# A nanobody against a reverse transcriptase zinc-binding domain-containing protein

The starting design was a 113-residue nanobody (VHH) set against a largely helical surface of a reverse transcriptase zinc-binding domain-containing protein from Rhododendron griersonianum. All structures and effects on binding described here were computed, not measured.

Target sequence: MRIGIIHQQHQALCKFCGETLESIDHSFLFCQPVWNVWCEILDWWGIQWVTPSSVSGLINWWLSYRQKQKVKVIWDCIPFAVLWSLWRMRNEHTFQNKVLNWNEVVELIKLRIAFWVKSKWFESDYSITDFIYRLRSIILAS

Starting nanobody, numbered sequentially rather than by an antibody scheme: QVQLQESGGGLVQPGGSLRLSCAASGTIFDDNILGWYRQAPGKERELVASIYKVDPTLYAESVEGRFTISRDNVKNTLYLQMNSLKPEDTAMYYCRDFDSQSWGQGTQVTVSS

Backbone model:
Amino acid sequence: MRIGIIHQQHQALCKFCGETLESIDHSFLFCQPVWNVWCEILDWWGIQWVTPSSVSGLINWWLSYRQKQKVKVIWDCIPFAVLWSLWRMRNEHTFQNKVLNWNEVVELIKLRIAFWVKSKWFESDYSITDFIYRLRSIILAS
Amino acid sequence: QVQLQESGGGLVQPGGSLRLSCAASGTIFDDNILGWYRQAPGKERELVASIYKVDPTLYAESVEGRFTISRDNVKNTLYLQMNSLKPEDTAMYYCRDFDSQSWGQGTQVTVSS
């Protein structure tokens, strides 16, 4: 992921919380609403994680995680879909003066994952119902 | 700032067809996820169809095969072609840009004999 636009701006407060200096690790991992998004995504898959120390560490852990081959394509897309969606939202807040609705962010991320997987594989077996609902139900099995 | 305006709703008999349009003002959405939601009286708003820039589409099971989502990037307009309409399709239909978190005001579709 390329964050050159952020790096080229002056040092400023995080666009999501307005309280901490903007950095990759704060704005895309540890900022409280962002952290909640990551936790909700992992809860969707029924996985508990060891808290990463950085975005780089999170990506390394995520891609090294052993998933069944059938779902690995979906699993591997997730951190990038989250980071891309957050980057888009940061830009909407910064450049269009948009008030963020965090309640809808996870829905957006799930749809982005579904489209990215479907575009890459063109498999007729994937429906929005199968991708989002069935996988959660199977994984959560309790 | 993205603004969305729906049109094309109305009263139609079962088995009929309607074409909904959603005109967008603002920037080009070539990387945006767009969609249609509907809300029947007393029910929660539900996703009906969505589309991404490379023309992959996703549909709710209840409308698959009957509804077609499409977009025209020259006119900056999102469409929903609704065929074989049923009374269960009666709802207010809303246009949605997921990336900007923008909603339209809605257009009413009523399917009754």

The target's F115 was surrounded by the nanobody's I33 from CDR1 and S50, Y52 and P56 from CDR2. In CDR3, R96 and D99 formed salt bridges with target E104 and R112, respectively, while Q101 hydrogen-bonded to the backbone of target N101. Other hydrogen bonds joined binder N32 to target R88 and framework Y37 to target E107.

Each variant carried one swap in the nanobody and was compared with the parent, the best design up to that point.

## R96Y

R96Y, in CDR3, sharply reduced predicted binding. Arginine had paired with the carboxylate of target E104, whereas the tyrosine variant could not be placed reliably on the target. Loss of the positive charge is a likely cause, although a rigid ring might also fit poorly here.

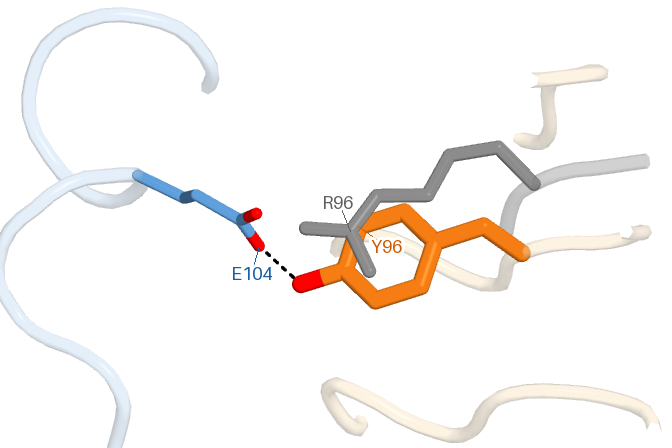
R96Y beside target E104, with the old side chain in gray, the new one in orange and the target in blue. Each close-up shows one of several predicted models, with close polar atoms joined by dashes; the text goes by what most predictions agree on, which may be fewer bonds.

## Q101V

With Q101V in CDR3, the nanobody was far less likely to bind, by the model. Glutamine had rested against target N101 and hydrogen-bonded to its backbone. The variant had no dependable binding geometry, but valine's short, nonpolar side chain cannot supply that bond, which may explain the loss.

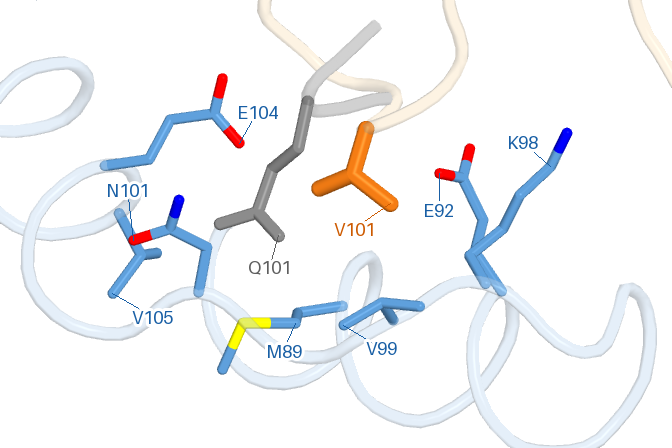
Q101V among target residues including K98, V99, N101 and E104.

## P56S

Predicted affinity increased with the CDR2 swap P56S, and this variant became the parent. Proline had contacted target F115 and S119, of which serine kept only F115. Elsewhere, binder L47 met target I128 and binder D99 gained a salt bridge to target R88, although binder E61 came near the like-charged target D130. Removing proline's backbone constraint may have let the whole nanobody settle more favorably.

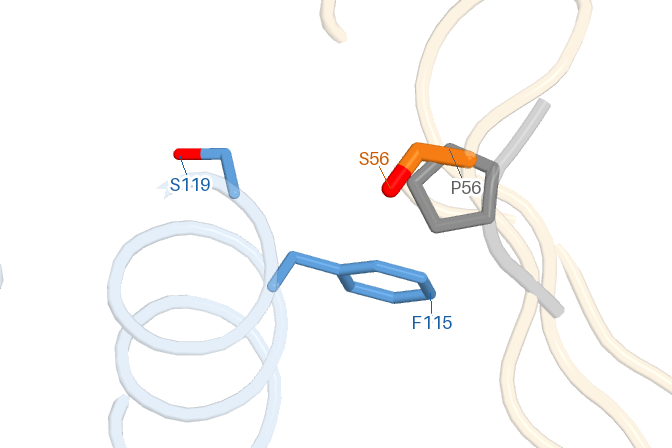
P56S with target F115 and S119.

## S100R

S100R, in CDR3, was predicted to be neutral and was not kept. Arginine preserved a backbone hydrogen bond to target K98 and added a salt bridge to target E92, while binder E61 no longer lay close to target D130. The cost of desolvating and ordering a long side chain may have offset these apparent gains.

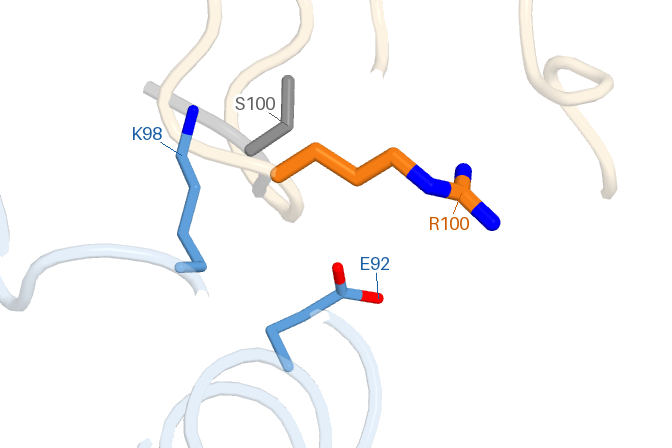
S100R with target E92 and K98.

## Y59H

Predicted binding was essentially unchanged by Y59H in CDR2. Tyrosine had only grazed target S127 and I128, and histidine grazed I128, so there was probably little to lose.

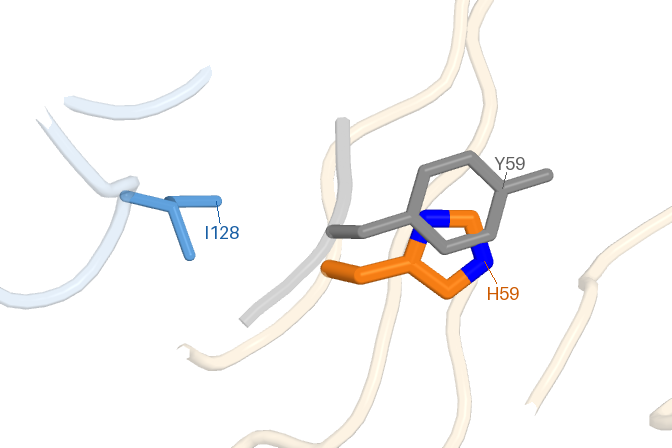
Y59H near target I128.

## D99W

The CDR3 swap D99W was predicted to be strongly deleterious. Aspartate had bridged target R88 and R112, and with tryptophan the model found no trustworthy arrangement of the complex. A small anion suits a site between arginines, whereas a bulky neutral ring forfeits the charge pairing and may crowd its neighbors.

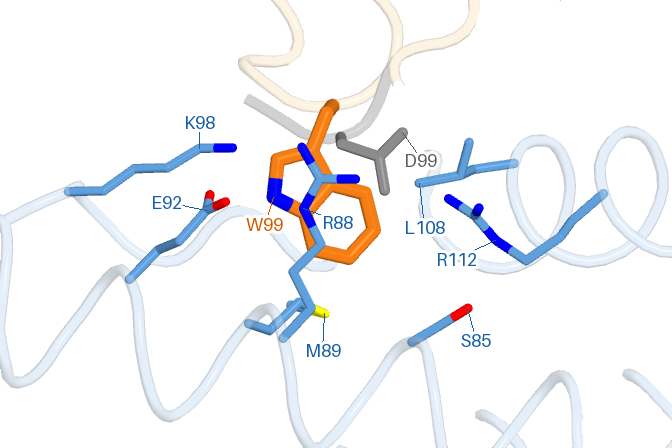
D99W amid target residues including R88, L108 and R112.

## F29Q

In CDR1, F29Q was expected neither to help nor to hurt. Phenylalanine had skimmed target R88 and E92. Glutamine hydrogen-bonded to R88, and binder D31 gained a salt bridge to the same arginine. The contacts do not explain why these additions brought no benefit, and the parent remained P56S.

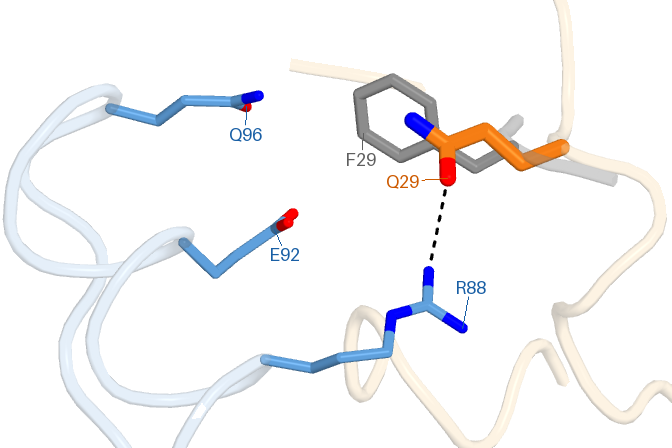
F29Q with target R88, E92 and Q96.

## F98L

F98L, in CDR3, improved predicted binding, making P56S+F98L the parent. Phenylalanine had lain against target E107, L108 and L111, while leucine contacted only L108. The shrinking footprint does not itself explain the gain. Possibly the smaller aliphatic side chain fitted more comfortably against this helix.

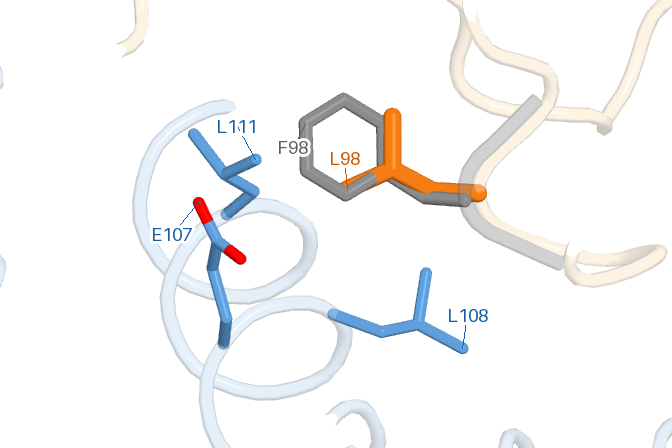
F98L against target E107, L108 and L111.

## L58M

L58M in CDR2 left predicted affinity about level with that of the new parent and was not retained. Methionine kept leucine's contacts with target A114, F115 and I128 but lost K118, while binder Y52 gained a hydrogen bond to target W116. This mostly nonpolar patch appeared to accept either hydrophobic side chain.

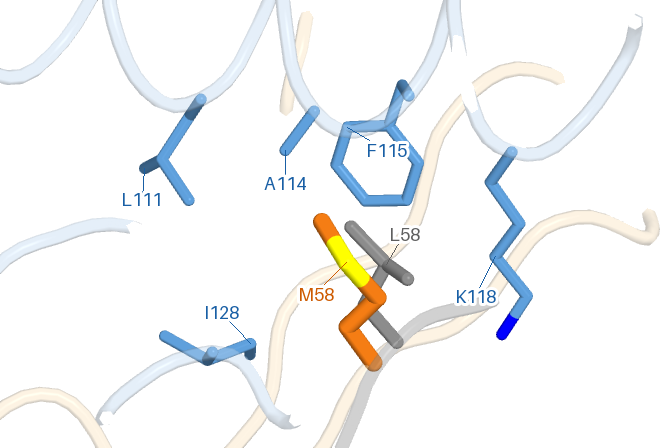
L58M among target L111, A114, F115, K118 and I128.

## Y59L

The Y59L variant was about as likely to bind as the parent, by the model. Both side chains made only marginal contact with target I128, suggesting that the aromatic ring contributed little at this CDR2 position.

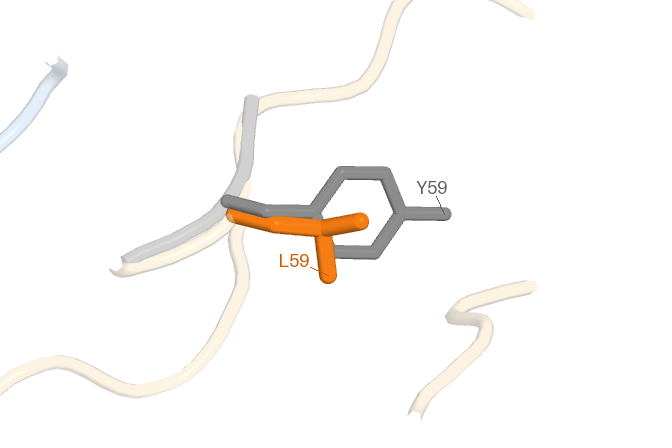
Y59L, with no target residue near enough to be shown.

## T57S

T57S, also in CDR2, was predicted to make no real difference. Threonine and serine each made a backbone hydrogen bond with target K118, an interaction that apparently did not need threonine's methyl group.

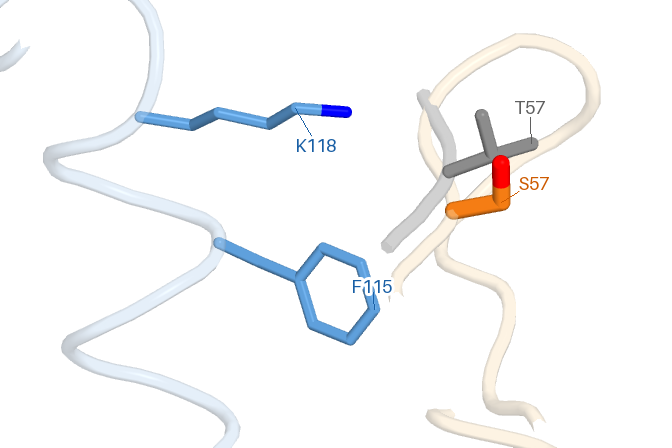
T57S with target F115 and K118.

## D31Y

Predicted affinity held roughly steady with D31Y in CDR1. Aspartate had sat at the fringe of target W84, R88 and R112, whereas tyrosine leaned on R88. Aromatic rings can interact well with arginine, but this contact may merely have replaced a loose electrostatic attraction.

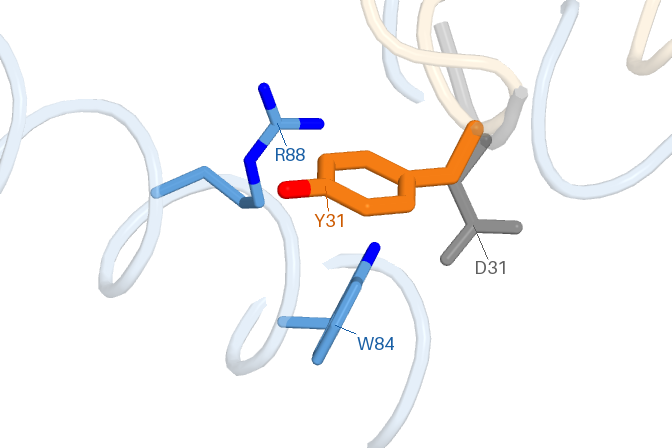
D31Y beside target W84 and R88.

## Y59V

Y59V had no appreciable effect on predicted binding. Valine, like tyrosine, scarcely reached target I128. Binder Y52 gained a hydrogen bond to target W116, and binder L58 lost contact with target A114. Together with histidine and leucine, valine suggested that binder position 59 was peripheral to recognition.

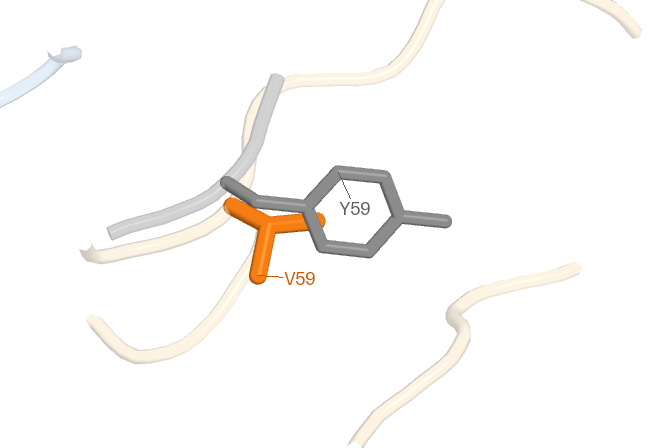
Y59V, with no target residue within drawing range.

## S56L

S56L was predicted to be neutral, so serine stayed in CDR2. Both residues contacted target F115. In the variant, binder D31 gained polar bonds to target W84 and R88, as did binder Y52 to target W116, but binder L58 lost target A114 and K118. Since leucine served about as well as serine, the earlier gain probably owed more to removing proline than to adding a hydroxyl.

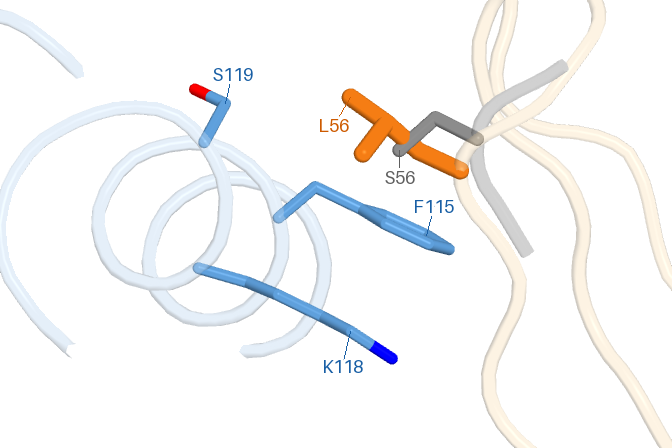
S56L with target F115, K118 and S119.

## N32E

Predicted affinity decreased with the CDR1 swap N32E. Asparagine had hydrogen-bonded to target R88, but glutamate made only glancing contact despite its complementary charge. Its extra length may have put the carboxylate out of position.

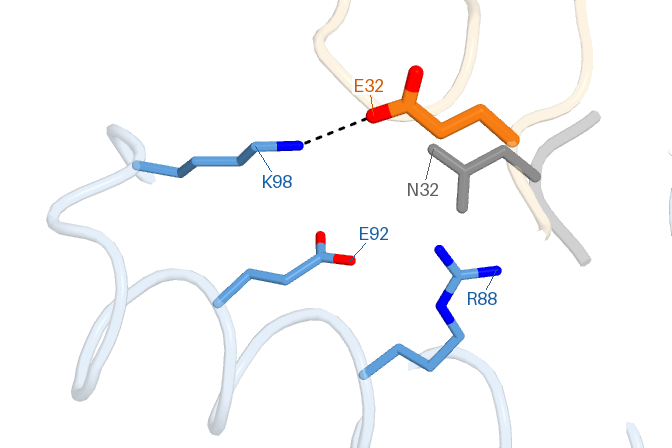
N32E near target R88, E92 and K98.

## I51N

I51N in CDR2 left predicted binding much as it was. Neither isoleucine nor asparagine did more than brush target F115, which may be why the change in polarity mattered so little.

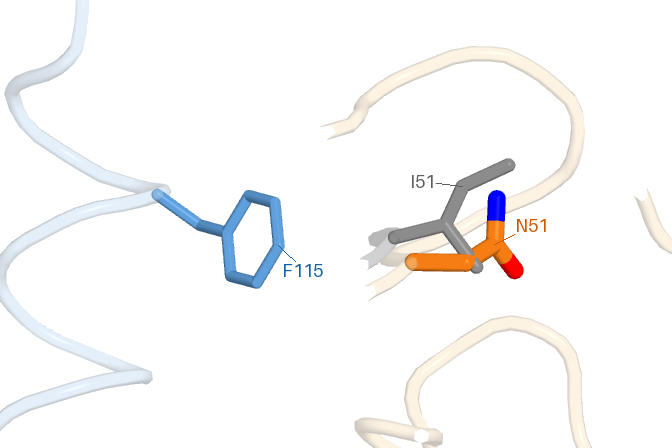
I51N near target F115.

## S100Y

S100Y, in CDR3, was expected to hurt binding and was set aside. In this parent, serine had only slight contact with target E92 and K98, whereas tyrosine pressed against K98. Binder D99 gained contact with target R88 and a backbone hydrogen bond to K98, but binder I33 lost target L108. Because arginine had been tolerated in the earlier parent, the rigid ring, rather than size alone, may have disturbed the fit.

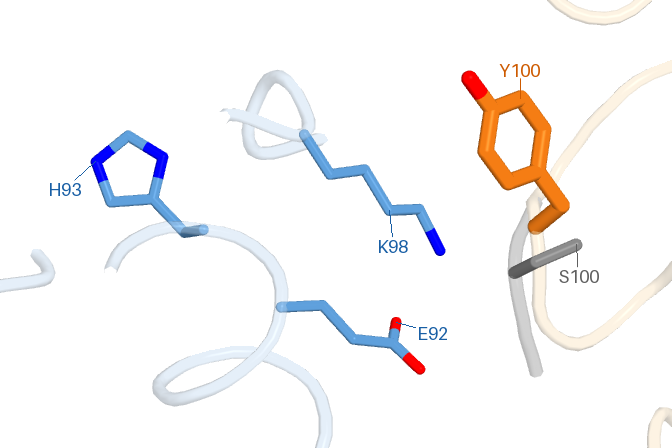
S100Y with target E92, H93 and K98.

## The final design: P56S+F98L

The best design was P56S+F98L. By the model, it was far more likely to bind than the starting nanobody, and its interface was predicted with confidence.

Final sequence: QVQLQESGGGLVQPGGSLRLSCAASGTIFDDNILGWYRQAPGKERELVASIYKVDSTLYAESVEGRFTISRDNVKNTLYLQMNSLKPEDTAMYYCRDLDSQSWGQGTQVTVSS

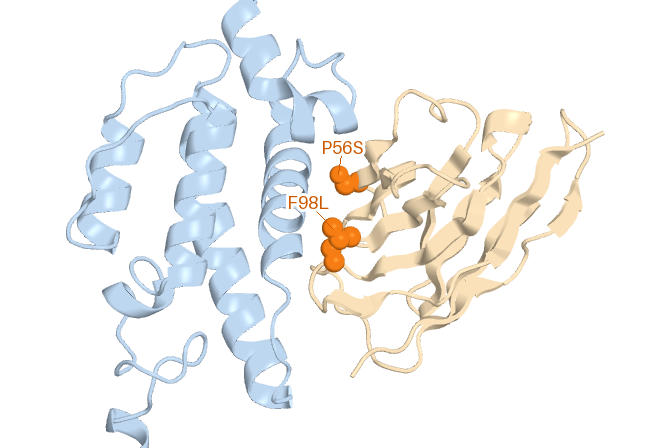
The final complex, with the target in pale blue, the nanobody in pale orange and the side chains changed by P56S+F98L as orange spheres.

## What this target wants from a binder

The predictions favored a nonpolar center bordered by well-placed polar groups. In the final model, binder I33, L47, S50, Y52, S56, L58 and L98 covered the patch around target L108, L111 and F115. Leucine was preferred to phenylalanine at binder position 98, leucine or methionine served at 58, and serine or leucine suited 56 in place of proline.

The most sensitive positions tested lay in CDR3. There the predictions favored a cation at 96 for target E104 and E107, a small anion at 99 for target R88 and R112, and a hydrogen-bonding amide at 101 for the backbone of target N101. Each preference rests on a single replacement, as does that for a short amide at binder position 32. Framework Y37 and W103 also hydrogen-bonded to target E107 and E104, respectively, but were never varied.

Binder positions 29, 31, 51, 57 and 59 tolerated the swaps tried without predicted gain, even where new contacts appeared. The predictions argued against glutamate at 32, tyrosine at 100 and, above all, trading the polar anchors of CDR3 for aromatic or nonpolar side chains.